How do you get a small helical protein to grip a surface that is both oily and polar? This site on a bacterial diphthine--ammonia ligase mixes tryptophan, tyrosine and phenylalanine rings with charged and hydrogen-bonding groups. A binder has to cover the rings without stranding those polar groups away from water.

The target sequence: MNKYQGRKFVASYSGGKDSILAIYRAIKLGMKPVTLIITYNIDMERSWFHGIPGDLLNEVSASLGIPIKLIKTSAKDYATNFEMELKIQKENGAEVCVFGDIDLEEHLQWCTARCDEAGIEAFFPLWQEDRKALVKEFIDNGFTANISVVDTDRLSKKHLGMTLSPETVASITSEGADACGENGEYHTFVSDGPLFRTPVSFCYGDMVKNGQYAILPIKKN

The starting design, a 66-residue minibinder with three helices: KRDLLYHVMYVATRAHNVFAHDEKKSKALAAILETLKDWRENLDEVTEEEIEELEEVLVEVANEKN

Predicted structure:
């Protein structure tokens, strides 16, 4: 038995492979998901993480069978509103907040500070694990993720829209880029796999180039 | 001091992502992030007031109407 068995959790959901894998690992430890949380920019009508529109977030929630709570924030009240939501989740029975962070100390300290203020335990199931092994675990468990952002200084934009697979990872590494995107080479959106009752249907907007970044906006069908 | 710097870095990173389509904002946010990364490596050379001032710039950039 592990110390997390049966404990209720809220999770910081980003839409990407790392947050989904963290949620998956928490569930495999016997934890019970109550709510996924994600900060949301009202003016842009999309999440601060990876720019996911609110109607697509609703489809993700329906597929996972887990409520997704949008934490409406500006840049100024970002931390305060995150803390307030964690306090609400604690009052509703959540004991732990799960994060998908792997090795950025500033992110771990930020997340821990928000949890300390709310009186909830922070849990980082992926912390300091081998990133190549995590990408392999993600793929081997049957998750479907599509590449939505590429840093074109590090990885060619032909990878935009590709499904993450052993072949795609090999293509990424053949260009000299990190297989798991450790240096920000790419970001993903996860639409299917264990945890998903049905695949999340989505489509792309027109590609956007901003400096070195090529971005394939994701939208609800 | 360090907690404040990490907070401003965290929010600037999120803002840079959400405003990726806005070239002017994205460029300003990237410059802010570069400054914050330099300060992270040289924390003894920066004051909390300077970090707070950069946070105000971050908030102004994020709120700017185009």
């Amino acid at each position: 038995m592990n110390k997390y068995q049966g404990r209720k959790f809220v999770a910081s959901y980003s839409g990407g492979k790392d947050s989904i894998l963290a949620i998956y690992r928490a569930i495999k430890l016997g934890m019970k998901p109550v709510t996924l949380i994600i900060t949301y920019n009202i003016d842009m009508e999309r999440s601060w993480f990876h720019g996911i529109p609110g109607d697509l977030l609703n489809e993700v929630s329906a597929s996972l069978g887990i409520p997704i709570k949008l934490i409406k924030t500006s840049a100024k009240d970002y931390a305060t509103n995150f803390e307030m939501e964690l306090k609400i989740q604690k009052e509703n029975g959540a004991e732990v907040c799960v994060f998908g962070d792997i090795d950025l100390e500033e992110h771990l300290q930020w997340c821990t500070a928000r949890c300390d203020e709310a009186g909830i335990e922070a849990f980082f199931p992926l912390w300091q694990e081998d990133r190549k092994a995590l990408v392999k675990e993600f793929i081997d468990n049957g998750f479907t993720a599509n590449i939505s952002v590429v840093d074109t200084d590090r990885l060619s934009k032909k990878h935009l829209g590709m499904t993450l697979s052993p072949e795609t990872v090999a293509s990424i590494t053949s260009e000299g880029a990190d297989a798991c995107g450790e240096n920000g080479e790419y970001h993903t959106f996860v639409s299917d796999g264990p945890l998903f009752r049905t695949p999340v249907s989505f489509c792309y907007g027109d590609m956007v180039k901003n400096g070195q970044y090529a971005i394939l906006p994701i939208k609800k069908n | 001091k360090r907690d404040l710097l990490y907070h401003v870095m965290y929010v600037a990173t999120r803002a840079h992502n959400v405003f990726a389509h806005d070239e002017k904002k994205s460029k300003a946010l990237a410059a802010i992030l570069e400054t914050l990364k330099d300060w992270r490596e040289n924390l003894d050379e920066v004051t909390e007031e300077e970090i707070e001032e950069l946070e105000e710039v971050l908030v102004e950039v994020a709120n700017e109407k185009n």

The binder's first helix supplies most of the starting interface. Each round mutates the parent, meaning the best design so far, and is judged against it. Every structure and effect here is computed by modelling the complex and assessing its interface; none is measured.

## Round 1: R14F

What happens when R14F puts an aromatic ring in the binder's first helix?

Prediction: The mutation is computed to be strongly unfavorable. In the parent, R14 lies against the target's W48, F49 and Y78, whereas the variant has no reliable bound pose. Arginine offers aromatic rings a flexible chain and a flat, positively charged tip, a combination that phenylalanine may be unable to replace.

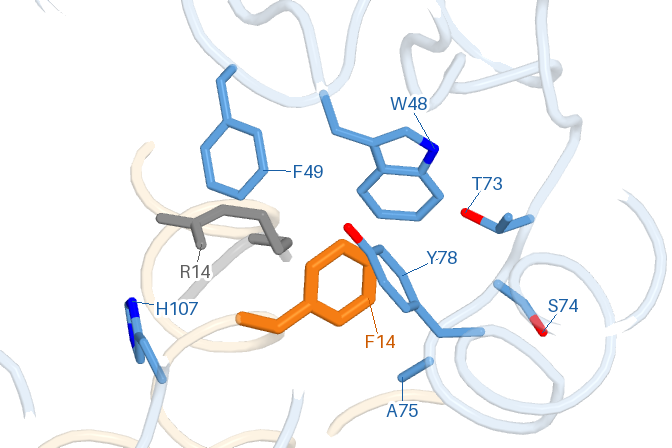
R14F near target W48, F49 and Y78, with the old side chain in gray, the new one in orange and target residues in blue. Only one of the repeated predictions is pictured each time, with dashes for its possible hydrogen bonds; only those that persist from model to model count as bonds in the text.

## Round 2: Y10H and F19K

How does the first helix fare with the more polar pair Y10H and F19K?

Prediction: Together they are predicted to diminish binding sharply. The parent's Y10 nestles among target Y78, H107 and W110, and its F19 rests on target M44. The variant cannot be placed with confidence. A smaller ring and a charged lysine could each cost nonpolar contact, but their effects cannot be separated here.

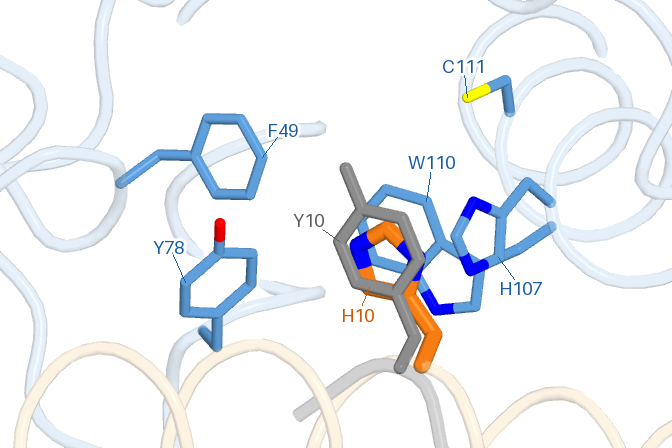
Y10H beside target Y78, H107 and W110.

## Round 3: R14L and N17V

What about making the first helix greasier with R14L and N17V?

Prediction: This pair is predicted to be very harmful. No dependable pose emerges. The parent's N17 only grazes target W48, while its R14 leans on target W48, F49 and Y78. Losing arginine is the likelier cause given round 1, although valine's reluctance to form helices could contribute.

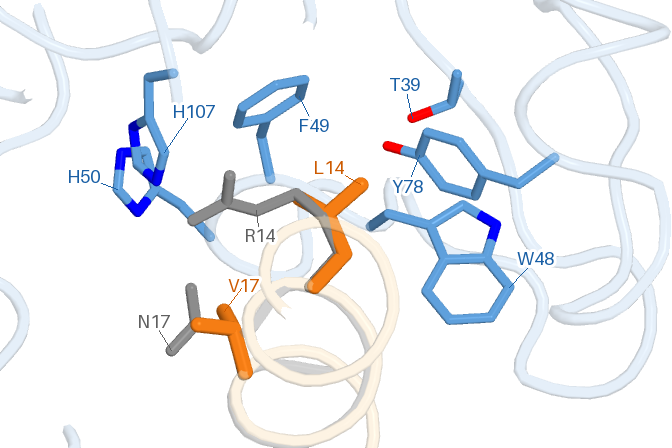
R14L and N17V laid onto the parent's pose, near target W48, F49, H50 and Y78.

## Round 4: R40K and K65M

What comes of R40K in the second helix and K65M in the binder's tail?

Prediction: The combination is predicted to boost binding greatly. K40 preserves the salt bridge that arginine makes with target E106. M65 settles against target D43, where the old lysine has no consistent contact. Either a better-fitting salt bridge or the added packing might account for the gain. Both mutations pass into the new parent.

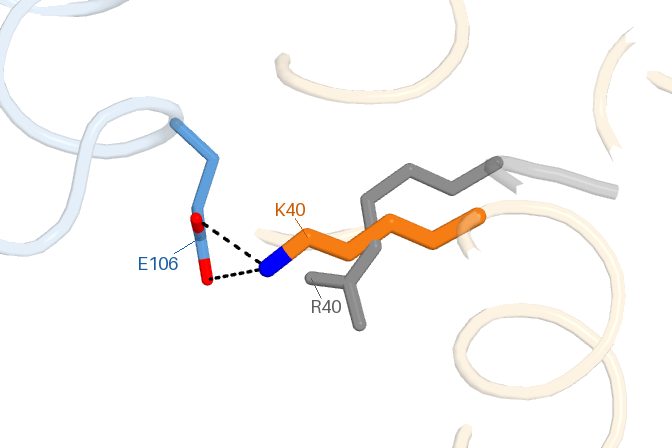
R40K next to target E106.

## Round 5: Y10A

What does trimming a first-helix side chain with Y10A do?

Prediction: It is computed to be highly unfavorable. Tyrosine spans target Y78, H107 and W110, and with only a methyl group in its place the binder finds no convincing pose. Because this mutation comes alone, it points to Y10 as an anchor of the interface.

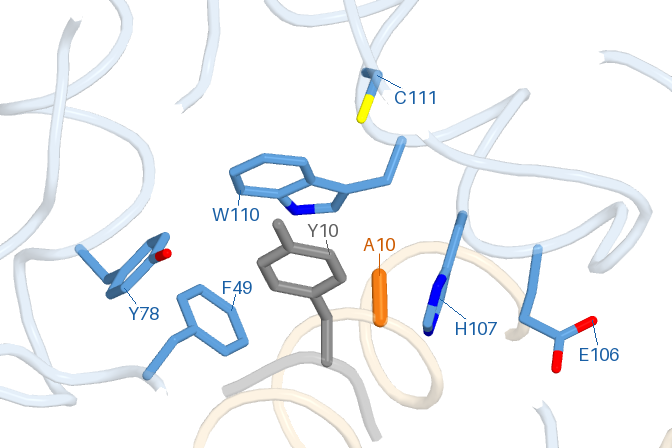
Y10A among target F49, Y78, H107 and W110.

## Round 6: Y6E and V18A

How do Y6E and V18A, toward opposite ends of the first helix, affect the design?

Prediction: They are predicted to diminish binding severely. In the parent, Y6 covers target E106 and Q109, and V18 tucks against the target patch around M44, R46 and W48. The variant's placement is uncertain. Glutamate may repel target E106 and alanine may leave a gap, but neither is tested alone.

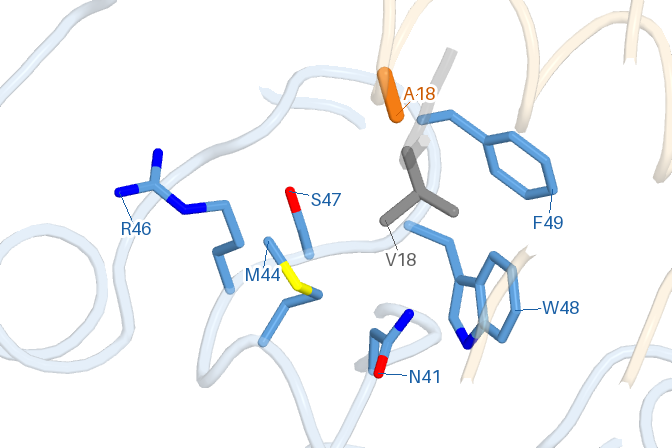
V18A near target N41, M44, R46 and W48.

## Round 7: Y10W

What if Y10W gives the first helix a larger ring?

Prediction: The swap is predicted to be very harmful. Where tyrosine fits against target Y78, H107 and W110, tryptophan yields no trustworthy pose. Being aromatic is apparently not enough: the site probably selects for tyrosine's shape, and perhaps for its hydroxyl.

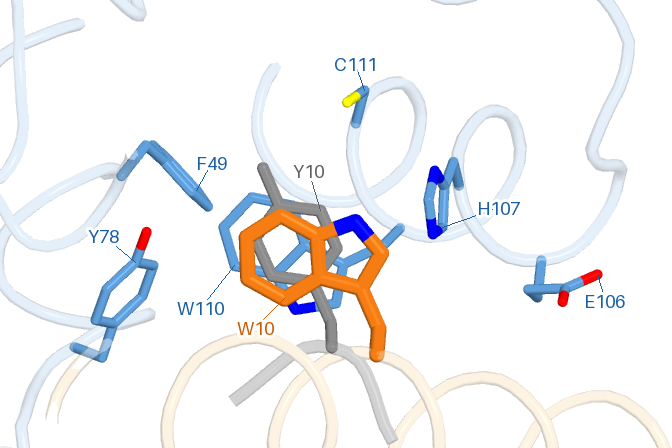
Y10W alongside target Y78, H107, W110 and C111.

## Round 8: V18F and K40Y

What follows from adding rings to the first and second helices with V18F and K40Y?

Prediction: The result is computed to be far less favorable than the parent. No clear bound arrangement is found. Tyrosine lacks the charge for K40's salt bridge to target E106, and phenylalanine may crowd V18's spot beside target M44, R46 and W48. Either could be responsible.

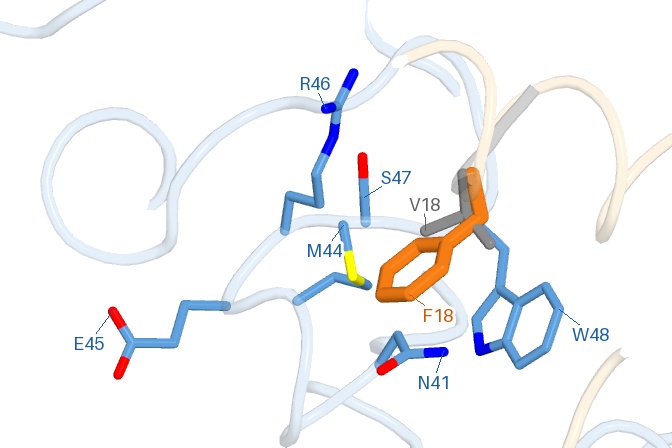
V18F superimposed on the parent's pose, with target N41, M44, R46 and W48.

## Round 9: A20L

How does the loop after the first helix respond to A20L?

Prediction: Leucine is predicted to be helpful. The parent's alanine simply touches target N210, while L20 hydrogen-bonds to it through the backbone and reaches target Y213. Covering that ring with a longer nonpolar side chain plausibly drives the gain. Elsewhere, binder N17 gains a hydrogen bond to target H187, and binder S26 loses its bond to target N210. L20 is carried forward.

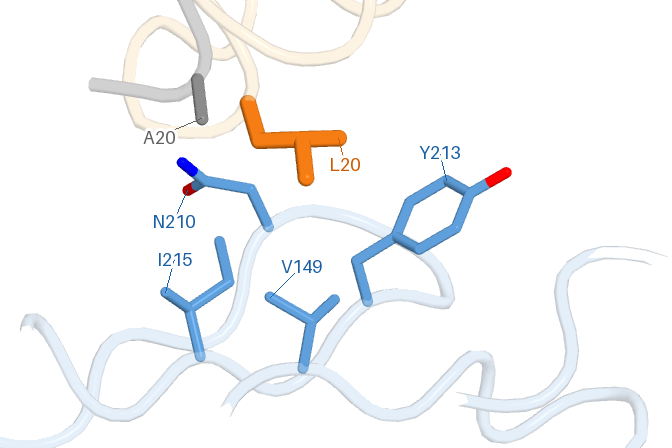
A20L facing target V149, N210, Y213 and I215.

## Round 10: D3R and N63G

What is the effect of D3R in the first helix together with N63G in the third?

Prediction: The pair is predicted to diminish binding. Binder D3 just brushes target Q109, and arginine only skims Q109 and A113. Glycine gives up N63's faint contact with target S74. Such marginal contacts explain little, though glycine's flexibility might loosen the third helix.

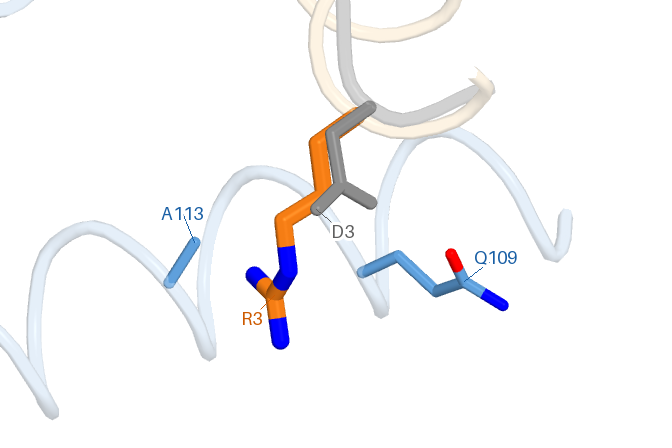
D3R near target Q109 and A113.

## Round 11: L20I and N63E

Where do L20I in the loop and N63E in the third helix take the design?

Prediction: These mutations are computed to be favorable. I20 keeps the backbone hydrogen bond to target N210 and the contact with Y213, and also meets target I215. Whereas N63 hardly reaches target S74, E63 hydrogen-bonds to it and to the backbone of target K76. Isoleucine's branching and glutamate's longer reach may both help, and the two enter the parent together.

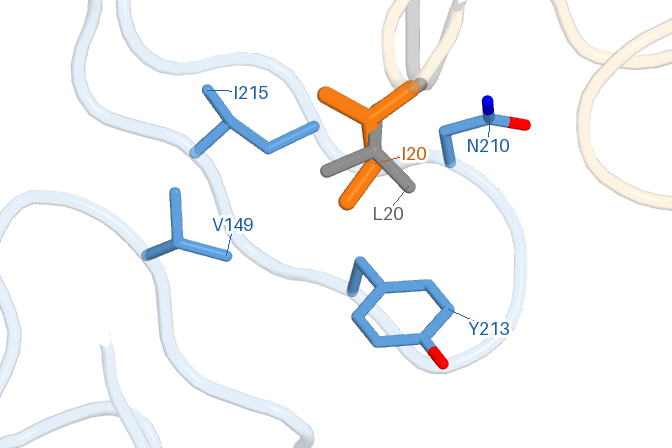
L20I beside target N210, Y213 and I215.

## Round 12: E63F

What happens when E63F trades a third-helix charge for a ring?

Prediction: This trade is predicted to diminish binding substantially. F63 lies against target S74 and A75, but cannot make glutamate's hydrogen bonds to S74 and the K76 backbone. Binder H21 also loses its hydrogen bond to target R46. This target loop seems to prefer a hydrogen-bond acceptor to nonpolar cover.

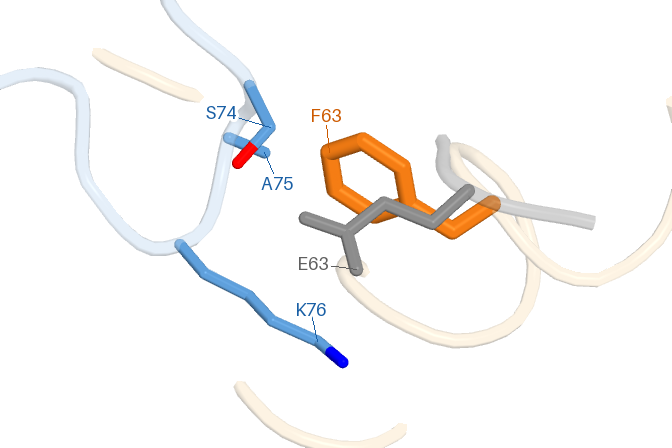
E63F against target S74, A75 and K76.

## Round 13: A15Y and D22S

How do A15Y in the first helix and D22S in the following loop play out?

Prediction: They are predicted to be highly harmful. Binder A15 lightly touches target W48, while Y15 presses on target S74, A75 and Y78 and hydrogen-bonds to N41 and the A75 backbone. Binder position 22 only grazes target N210 either way.

Other contacts shift too. Binder R14 gains a hydrogen bond to target Y78 but leaves W48, binder E23 gains a backbone hydrogen bond to target N210, and binder H21 loses its bond to target R46. The bulky tyrosine may be disturbing a better arrangement, though D22S cannot be excluded.

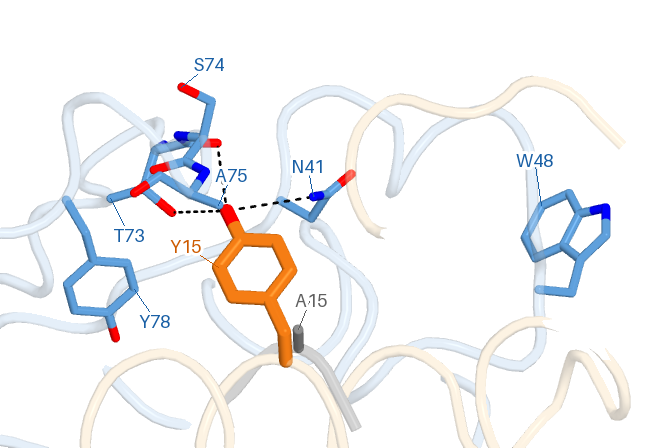
A15Y amid target N41, W48, S74, A75 and Y78.

## Round 14: Y10M and I20L

What if Y10M in the first helix accompanies a return to leucine in the loop, I20L?

Prediction: The combination is computed to be strongly unfavorable. M10 still meets target H107 and W110 but loses tyrosine's contacts with Y78 and C111. L20 retains target N210 and Y213 while exchanging I215 for V149. Leucine's showing in round 9 makes the missing tyrosine the main suspect, without proving it.

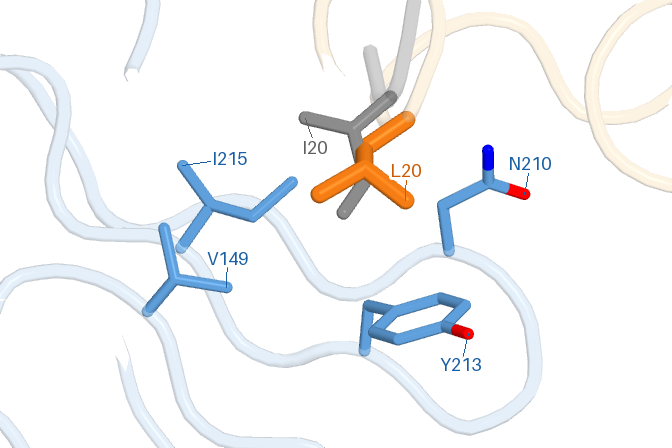
I20L with target V149, N210, Y213 and I215.

## Round 15: I20W

How does a much larger loop residue, from I20W, compare?

Prediction: Tryptophan is predicted to diminish binding markedly. It keeps the backbone bond to target N210 and the contact with I215, and adds target R46, V208 and P217, but leaves Y213. Binder V18 picks up target N41, while binder Y10 and H21 lose target C111 and I215, respectively. The large ring appears to trade a snug fit for a broader, poorer one.

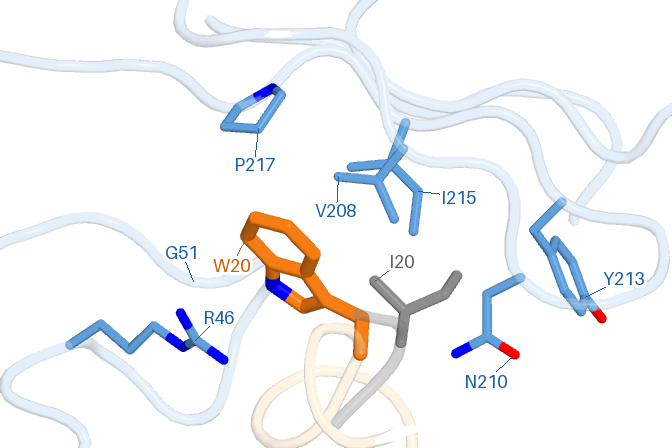
I20W among target R46, V208, N210, Y213, I215 and P217.

## Round 16: V18F

What does the first-helix mutation V18F do on its own?

Prediction: It is predicted to be very harmful. F18 keeps valine's contacts with target M44, R46 and W48 and adds N41 and S47. Binder N17 also reaches target F49 and hydrogen-bonds to the H50 backbone. However, binder R14, F19 and H21 come away from target W48, M44 and I215, respectively. The extra bulk probably wins its contacts at its neighbors' expense.

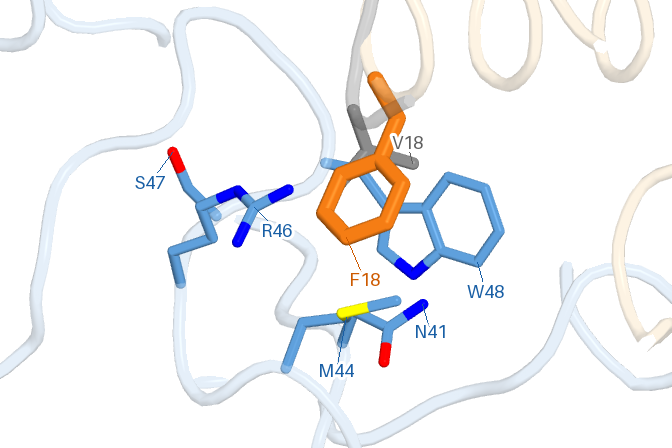
V18F beside target N41, M44, R46, S47 and W48.

## What this target wants

The best design overall is the round 11 variant, which differs from the start by A20I, R40K, N63E and K65M. Together these are predicted to boost binding greatly, and the interface is modelled with confidence.

Its sequence: KRDLLYHVMYVATRAHNVFIHDEKKSKALAAILETLKDWKENLDEVTEEEIEELEEVLVEVAEEMN

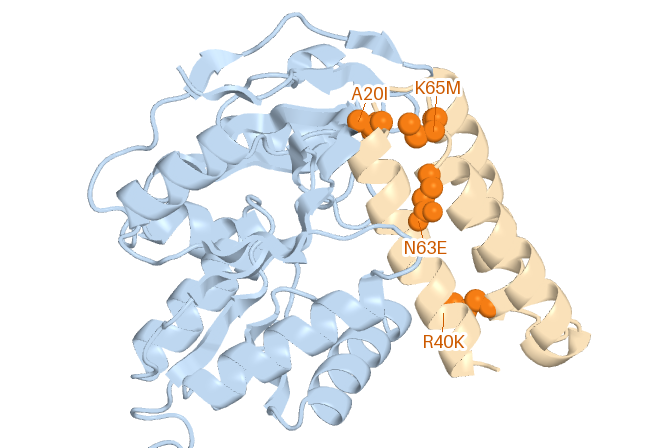
The final complex, with the target in pale blue, the binder in pale orange and side chains that differ from the start as orange spheres.

The predictions favor a first helix that matches the target's aromatic surface closely. That means tyrosine at binder position 10 against target Y78, H107 and W110, arginine at 14 across target W48, F49 and Y78, and a compact valine at 18 beside target M44, R46 and W48. Binder Y6 and F19 flank this core, though neither is varied alone.

Around the core, they favor a medium-sized, branched nonpolar residue at binder position 20 that reaches target Y213, and a hydrogen-bond acceptor such as glutamate at 63 for target S74 and the K76 backbone. Lysine at binder position 40, facing target E106, is favored in company with binder M65, although the methionine is not among the final interface contacts.

The predictions argue against replacing binder Y10 or R14, and against large rings at positions 18, 20, 63 and possibly 15. On this surface, a side chain that touches more of the target can still be computed to bind less well, so check what its neighbors lose as carefully as what it gains.